# Changing a minibinder against glycine cleavage system protein H

The target was glycine cleavage system protein H from a Gammaproteobacteria bacterium.

Target sequence: MPDRHSWLPSDRVYDSESYLWVKSEPDTEYLQVGIGSPAVESLGELAYLTLAEPGSQVVRGQSVGSMEAAKMTGDIVSPVSGTIVNRNESALENPRMVSTDPYGAGWLLAIEPLSWTTESSQLHDSDSLFELLPVDLRGQHNDA

Starting binder sequence: DEELRREALLFSHFAKQRFGKDKESEEFFKELEKKFENGMSPEEFEEELSAYSKKRAKELRKKQ

In silico complex, binder last:
Amino acid sequence: MPDRHSWLPSDRVYDSESYLWVKSEPDTEYLQVGIGSPAVESLGELAYLTLAEPGSQVVRGQSVGSMEAAKMTGDIVSPVSGTIVNRNESALENPRMVSTDPYGAGWLLAIEPLSWTTESSQLHDSDSLFELLPVDLRGQHNDA
Amino acid sequence: DEELRREALLFSHFAKQRFGKDKESEEFFKELEKKFENGMSPEEFEEELSAYSKKRAKELRKKQ
């Protein structure tokens, strides 16, 4: 098992229901959004991915895409409100990269946020998310 | 084995958050977890979770 900072990097925040991550882009006001390792491990390898187009306006809780994976299928639900300004076309062409590099090349969307000050308070940093896991799941990850 | 059990519990946690919001789904997860506690293998547990999750995803899409 990787350490918990590899599993849940500390440079971003997370939605506690979906395990999607949100990371501020340096030098911009945009937020990157992707799928965190707990979700990737639960989904299995992605075979199919759709994402809403750039220019779309979305609300936190709204479906912004869908995925089919080895263990599950389902919607990708946006953790933030705003306007999609970019999407990862490489991930749409090769969904496996989301599974192999979820925190890097496997990002999904870039969003110009509408309500980030308010919505950021509803997301969790790595340590807070880790503490929300069932006790059985917390025992295998230690600090690096 | 411990890693397989942990993976199965993570999957169950994730599936419950996506599909465990109504009374019928809560009952499914409770019953399956009891079987797991009573000796069901991690592999069989994940197979049941996966089958249920895919079925529920199709049902939710039809209602939309």
């Amino acid at each position: 098992m990787p350490d918990r900072h590899s599993w849940l990097p500390s440079d971003r925040v997370y939605d506690s229901e979906s395990y999607l991550w949100v990371k501020s882009e340096p030098d911009t006001e945009y937020l990157q959004v992707g799928i965190g390792s707990p979700a990737v491990e639960s989904l299995g390898e992605l075979a199919y991915l759709t994402l809403a187009e750039p220019g779309s306006q979305v609300v936190r809780g709204q479906s912004v895409g869908s995925m089919e994976a080895a263990k599950m299928t389902g919607d990708i639900v946006s953790p933030v409100s705003g306007t999609i300004v970019n999407r990862n076309e490489s991930a749409l062409e090769n969904p496996r990269m989301v599974s192999t590099d979820p925190y890097g090349a496997g990002w999904l969307l870039a969003i110009e946020p509408l309500s980030w000050t308010t919505e950021s308070s509803q997301l969790h940093d790595s340590d807070s998310l880790f503490e929300l896991l069932p006790v059985d799941l917390r025992g295998q990850h230690n600090d690096a | 084995d411990e890693e397989l059990r942990r993976e199965a519990l993570l999957f169950s946690h994730f599936a419950k958050q996506r599909f465990g919001k109504d009374k019928e789904s809560e009952e499914f997860f409770k019953e399956l977890e009891k079987k797991f506690e009573n000796g069901m293998s991690p592999e069989e547990f994940e197979e049941e979770l996966s089958a249920y999750s895919k079925k529920r995803a199709k049902e939710l899409r039809k209602k939309q």

Every structure and outcome here came from computational prediction, not from measurement.

## 1. E7R+Q17R+R18F

In the starting binder, Glu7 formed a salt bridge with target Lys71, Gln17 touched target Glu17 and hydrogen-bonded to the Ser16 backbone, and Arg18 hydrogen-bonded to the backbone of target Asp75.

The design tied with the start in silico, so the start remained the incumbent. Binder Arg17 gained a salt bridge with target Glu17, and Phe18 lay against target Met72 and Gly74, but Arg7 put a positive charge beside target Lys71. Gains and losses may have cancelled.

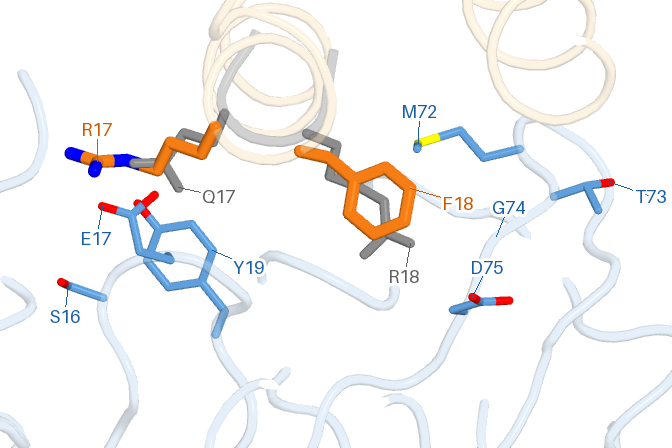
R18F and Q17R near target Glu17, Met72 and Asp75, with old side chains gray, new ones orange and target residues blue. Here and below, any dashes link polar atoms that lie close in one sampled model; the discussion ignores those that don't recur across predictions.

## 2. K54W

Lys54, in the binder's third helix, hydrogen-bonded to the backbone of target Ala70 and rested against Met72.

Tryptophan underperformed in silico and was dropped. The binder could not be placed reliably, so its new contacts were unknown. A rigid, bulky ring may have been unable to follow lysine's slender path to the target backbone.

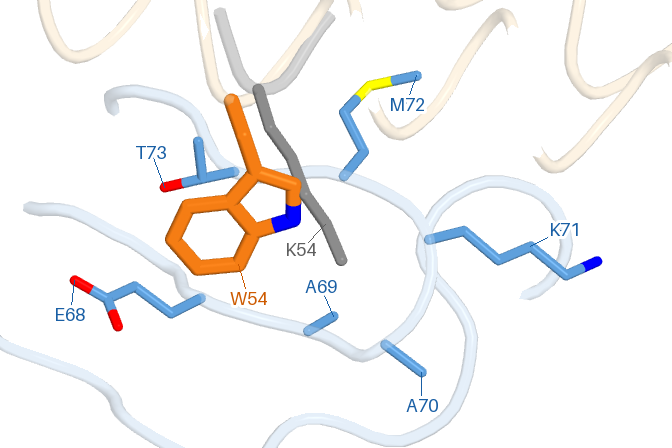
K54W with target Ala70, Lys71 and Met72.

## 3. R61A

Binder Arg61, late in the third helix, only grazed the target strands around Ser66 and Asp75.

Alanine made no appreciable difference in silico, and the incumbent stayed. Ala61 had no lasting contact, while binder Arg6 gained a salt bridge with target Glu41. Arg61 apparently contributed little in this background.

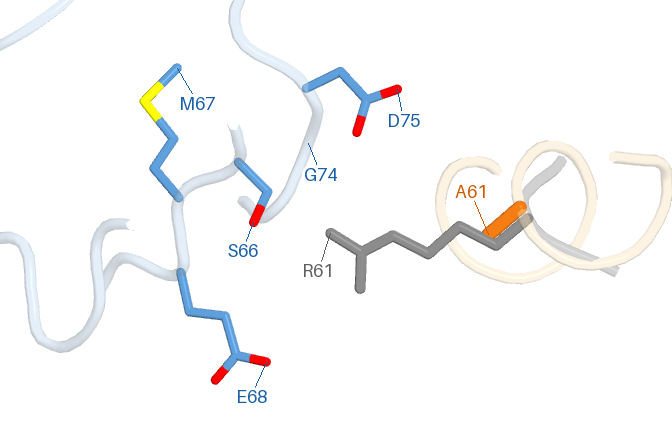
R61A with target Ser66, Glu68 and Asp75.

## 4. Q17K

Gln17, in the binder's first helix, met a target loop, touching Glu17 and hydrogen-bonding to the Ser16 backbone.

This design outperformed the start in silico and became the incumbent. Lysine kept the hydrogen bond, added a salt bridge with target Glu17, and also lay against Ser16 and Tyr19. A better fit along this polar loop probably helped, though the charge itself need not have been the cause.

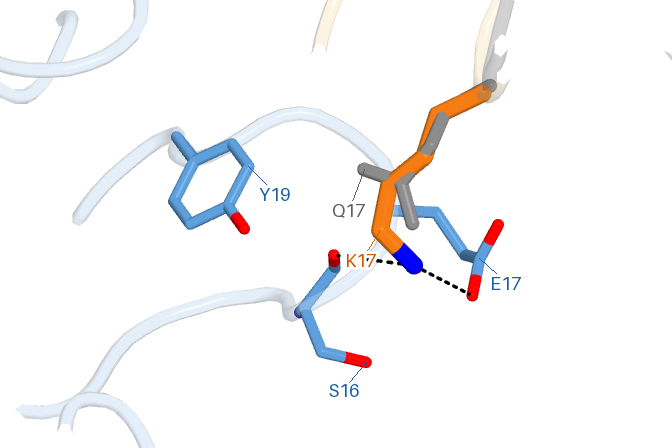
Q17K with target Ser16, Glu17 and Tyr19.

## 5. E3V+R6L+H13N

Binder Glu3 and Arg6 only brushed the target, both near its Met1. Binder His13 hydrogen-bonded to target Tyr19 and nestled against Tyr19, Pro134 and Leu137.

The combination underperformed in silico and was discarded. Val3 found no stable partner, and Leu6 touched target Asp136 and Gln140. Asn13 kept the hydrogen bond but packed only against target Pro134, and binder Glu7 and Lys17 lost their salt bridges. Removing the histidine ring was a plausible cost, but no change was isolated.

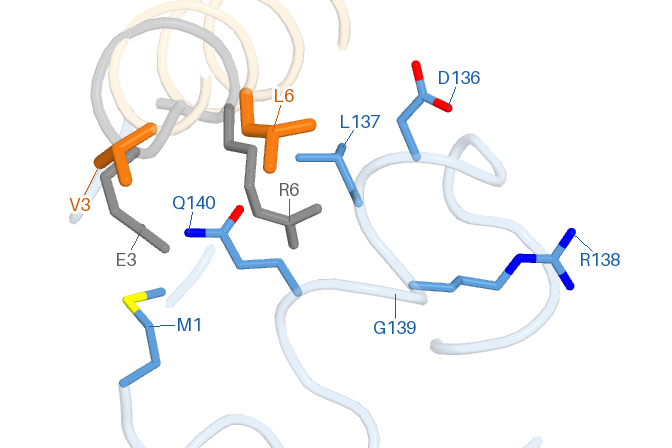
R6L and E3V with target Met1, Asp136 and Gln140.

## 6. F14Y

Phe14, in the binder's first helix, sat among target Tyr19, Ala39, Ser42, Leu43 and Met72.

Tyrosine outperformed phenylalanine in silico and was carried forward. It touched the same residues, and binder Arg18 gained contact with target Met72. The ring presumably still suited this largely nonpolar patch, but no new hydrogen bond appeared, and the contacts did not clearly explain the gain.

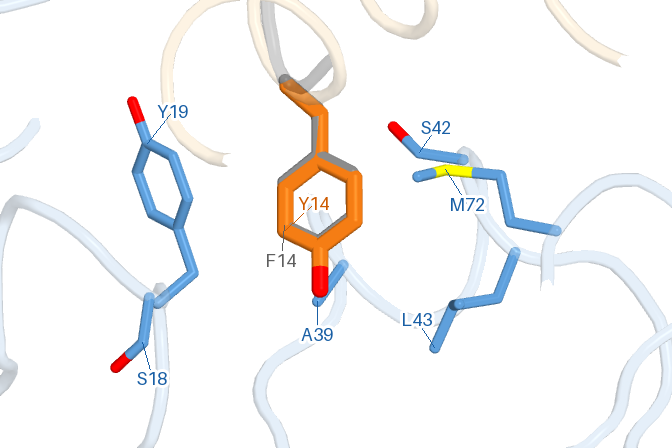
F14Y with target Tyr19, Ala39, Ser42, Leu43 and Met72.

## 7. R18M

Binder Arg18 now leaned on target Met72 while hydrogen-bonding to the Asp75 backbone.

In silico, methionine was level with the incumbent and was not adopted. It kept the contact with target Met72 and gave up the hydrogen bond, suggesting that a flexible nonpolar chain was enough here.

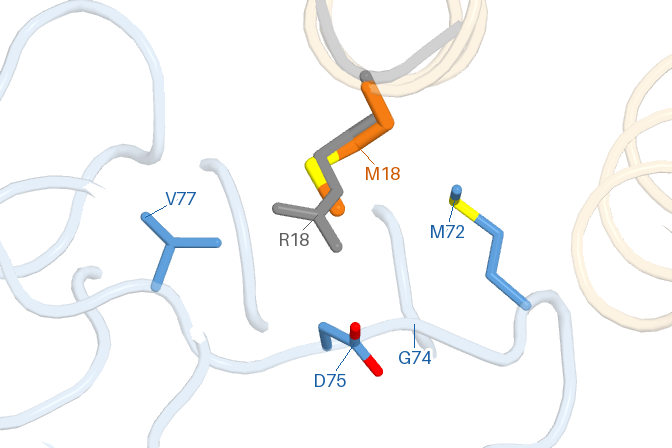
R18M with target Met72, Gly74 and Asp75.

## 8. L10K+K17H

Leu10, in the binder's first helix, fitted among target Trp7, Pro38, Glu41 and Leu137. Binder Lys17 engaged target Ser16 and Glu17.

The pair underperformed by a wide margin in silico and was rejected. No dependable binding arrangement emerged. Burying lysine's charge among mostly nonpolar groups was a likely penalty, although the histidine could also have contributed.

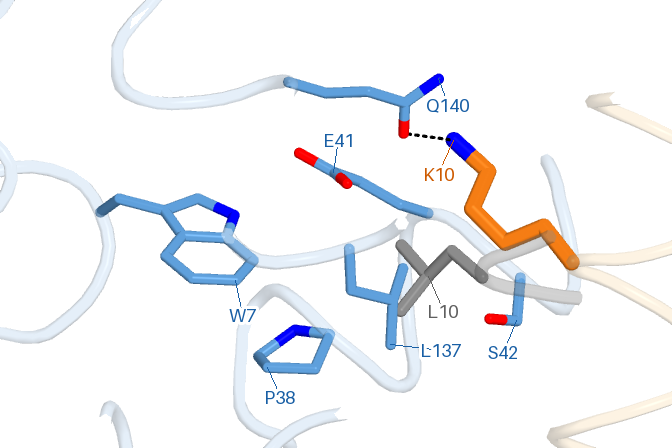
L10K with target Trp7, Pro38, Glu41 and Leu137.

## 9. L10F+R18Y+R61L

Binder Leu10 occupied the pocket beside target Trp7, Arg18 contacted target Met72 and Asp75, and Arg61 had no consistent partner.

This design greatly underperformed in silico, leaving the incumbent in place. Phe10 touched target Tyr19, Pro38 and Leu137 but lost Trp7 and Glu41, and binder Arg6 lost its salt bridge to that glutamate. Tyr18 preserved arginine's contacts and added target Gly74, while Leu61 stayed unengaged. The ring at position 10 may have fitted poorly, though it was not tested alone.

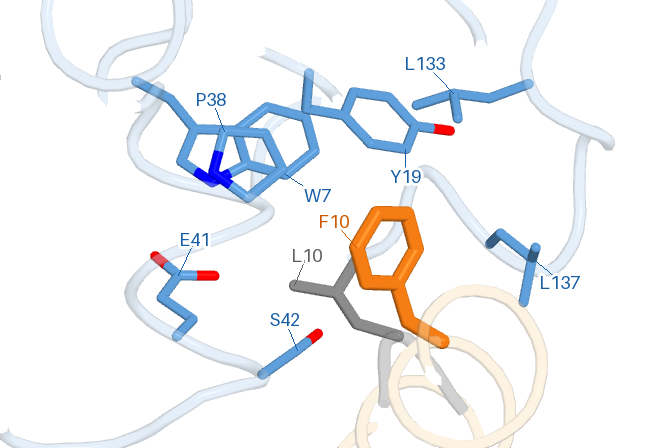
L10F with target Trp7, Tyr19, Pro38 and Leu137.

## 10. Y14L+R18Y

Binder Tyr14 spanned the patch from target Tyr19 to Leu43 and Met72, and Arg18 reached target Met72 and the Asp75 backbone.

Together the changes underperformed in silico, and neither was kept. Leu14 retained target Tyr19, Ala39 and Ser42 but lost Leu43 and Met72. Tyr18 touched target Ser18, Met67 and Met72, hydrogen-bonding to the Ser18 backbone instead. Leucine was perhaps too small for the patch, but the effects could not be separated.

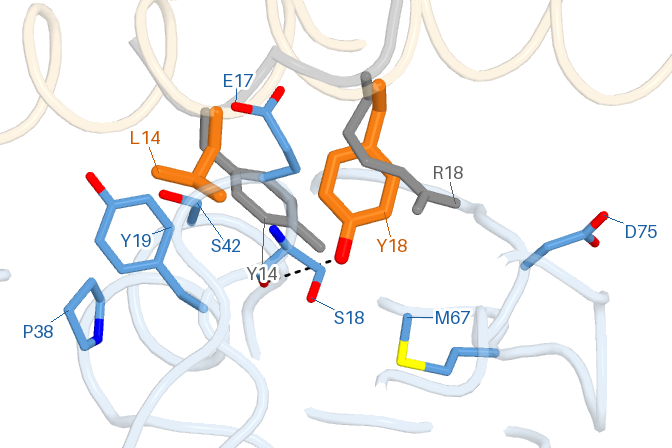
Y14L and R18Y with target Ser18, Tyr19, Ser42 and Met67.

## 11. A57G

Ala57, in the binder's third helix, made only glancing contact with target Thr73.

Glycine underperformed in silico, so alanine stayed. Gly57 made no persistent contact. Glycine tends to loosen helices, which may have mattered in this background, but the contacts explained little.

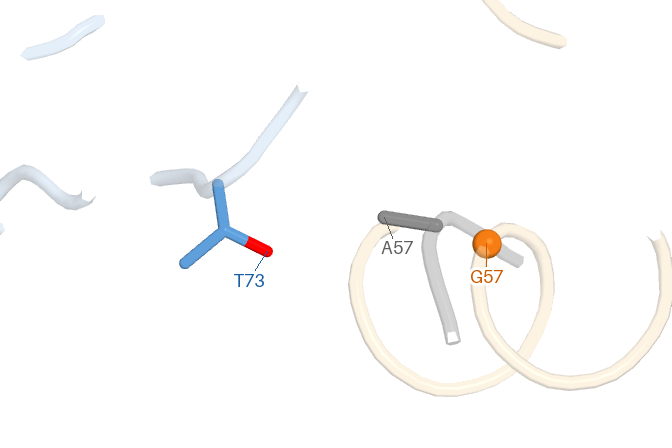
A57G with target Thr73.

## 12. L10I+R18Y

Binder Leu10 lay against target Trp7, Pro38, Glu41 and Leu137, while Arg18 met target Met72 and Asp75.

The design underperformed heavily in silico and was set aside. Its placement was too uncertain for contacts to be read. Isoleucine is as nonpolar as leucine but branches closer to the backbone, so shape may have mattered. However, R18Y had appeared only in underperforming designs and could have shared the blame.

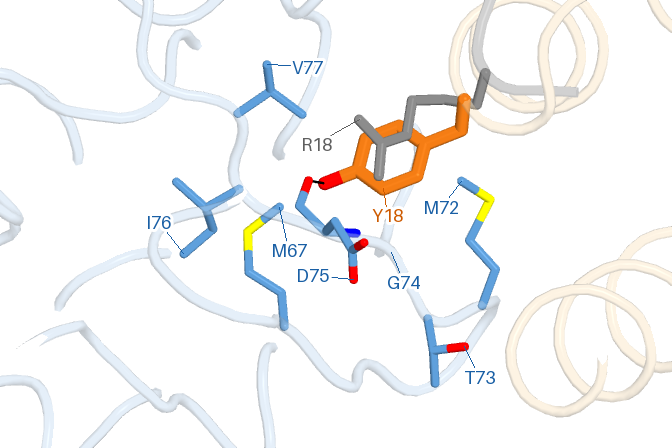
R18Y with target Met67, Met72 and Asp75.

## 13. R18M+S53T

Binder Arg18 and Ser53 touched target Met72 from the first and third helices, and the arginine also hydrogen-bonded to the target's Asp75 backbone.

The pair outperformed the incumbent in silico and replaced it. Both new side chains rested on target Met72. Because R18M alone had been neutral, the gain pointed to S53T, by itself or in cooperation with Met18. Threonine's extra methyl group may have tightened the packing around the target methionine.

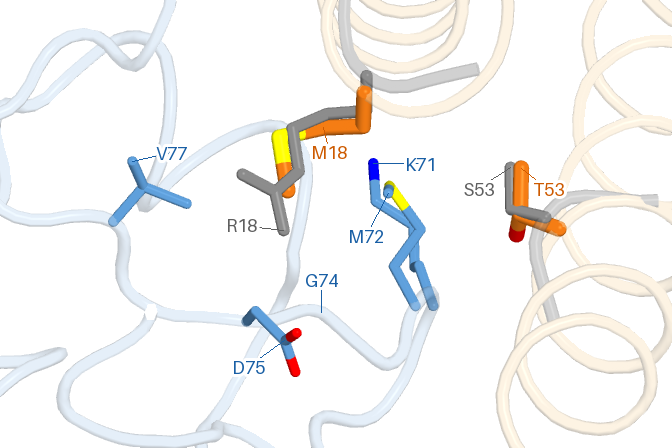
R18M and S53T with target Lys71, Met72 and Asp75.

## 14. E2K

Glu2, at the start of the binder's first helix, had no regular contact with the target.

Reversing its charge left the result essentially unchanged in silico, and the incumbent stood. Lys2 merely skimmed target Ala144, so the position was probably too peripheral to matter much.

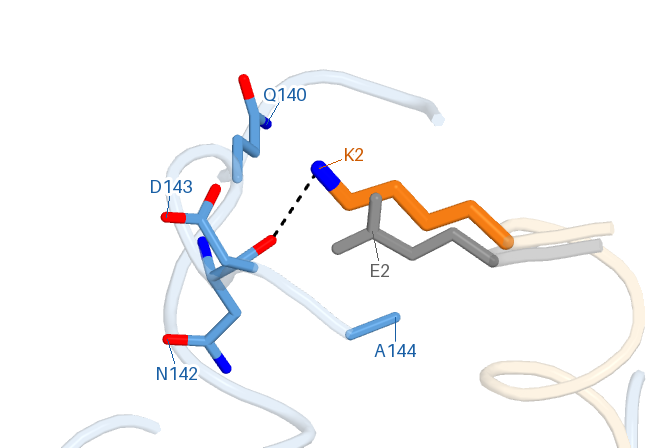
E2K with target Gln140, Asp143 and Ala144.

## 15. L10H

Binder Leu10 still filled the site formed by target Trp7, Pro38, Glu41 and Leu137.

Histidine underperformed severely in silico and was not retained. It hydrogen-bonded to target Ser42 and the Pro38 backbone but lost Trp7, and binder His13 lost contact with target Leu137. The new hydrogen bonds apparently could not replace leucine's nonpolar fit. This single change supported the suspicion that position 10 had hurt designs 8, 9 and 12.

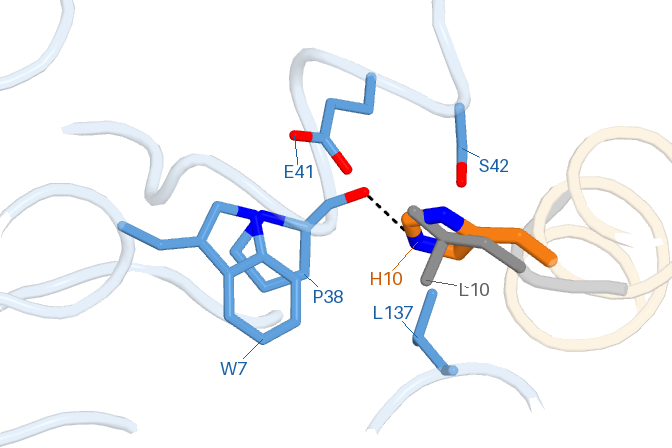
L10H with target Trp7, Pro38, Ser42 and Leu137.

## 16. K17N

In the incumbent, binder Lys17 lay against target Glu17 and formed a salt bridge with it.

Asparagine roughly matched lysine in silico, so lysine remained. Asn17 still touched target Glu17 and hydrogen-bonded to its backbone, while binder Tyr14 and Met18 gained contact with target Ser18. The loop thus seemed to accept a neutral polar partner in place of a charged one.

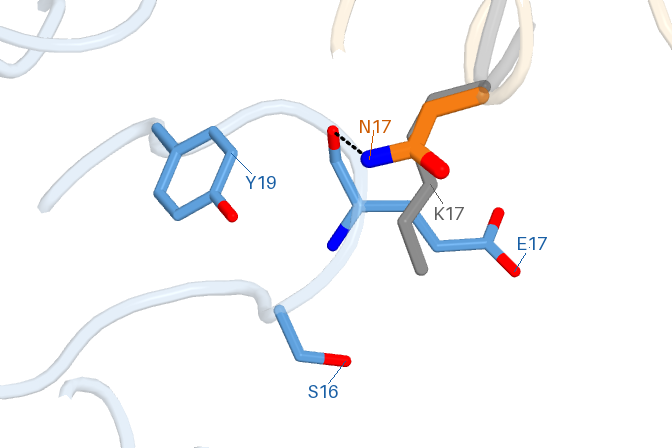
K17N with target Ser16, Glu17 and Tyr19.

## 17. E2K+S50A+A57G

Binder Glu2 lacked a stable partner, Ser50 touched target Lys71 and hydrogen-bonded to its backbone, and Ala57 grazed target Thr73.

The combination outperformed the incumbent in silico, and all three changes were kept. Ala50 stayed against target Lys71, whose backbone now hydrogen-bonded to binder Thr53. Binder Met18 reached target Gly74 and binder Lys58 reached target Thr73, while Lys2 and Gly57 made only faint contacts.

The third helix may have settled differently against the target. E2K alone had been neutral and A57G unfavorable in an earlier background, making S50A a candidate for the gain, but the changes could have depended on one another.

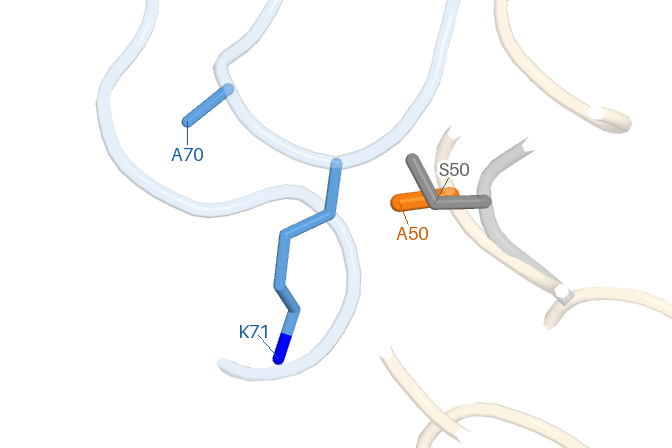
S50A with target Ala70 and Lys71.

## The resulting binder

Design 17 was the best overall and far outperformed the start in silico, with a confidently predicted interface. It carried E2K+F14Y+Q17K+R18M+S50A+S53T+A57G.

Final sequence: DKELRREALLFSHYAKKMFGKDKESEEFFKELEKKFENGMSPEEFEEELAAYTKKRGKELRKKQ

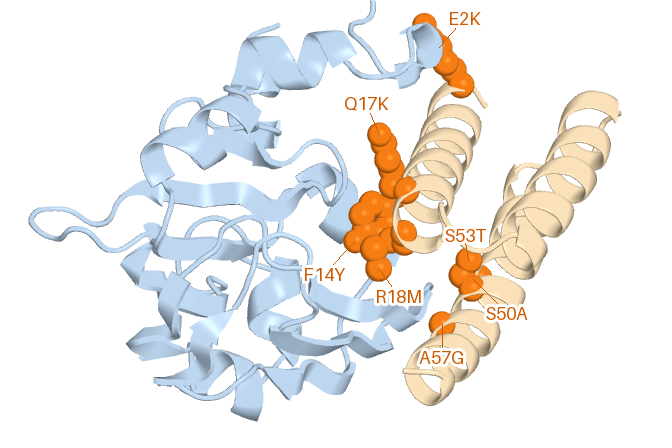
The final complex, with the target pale blue, the binder pale orange and side chains that differ from the start as orange spheres.

## What this target wants from a binder

In the binder's first helix, the predictions favored leucine at position 10, against target Trp7, Pro38 and Leu137, and an aromatic ring at 14, preferably tyrosine, reaching target Leu43 and Met72. Histidine at 13 appeared to suit target Tyr19. Position 17 favored lysine or asparagine beside target Glu17.

Target Met72 was surrounded by binder Phe11, Tyr14, Met18, Phe19, Thr53 and Lys54, although the phenylalanines at 11 and 19 were never varied. Here the predictions favored methionine at 18 together with threonine at 53, and lysine at 54 reaching the target's Ala70 backbone. Binder Glu46, also untested, paired with target Lys71. Alanine at 50 and glycine at 57 were favored only within a combination.

The predictions argued against tryptophan at 54, glycine at 57 on its own and, less certainly, smaller side chains at 13 or 14 and tyrosine at 18. Above all, they favored leaving binder Leu10 alone, since every design that replaced it underperformed greatly in silico.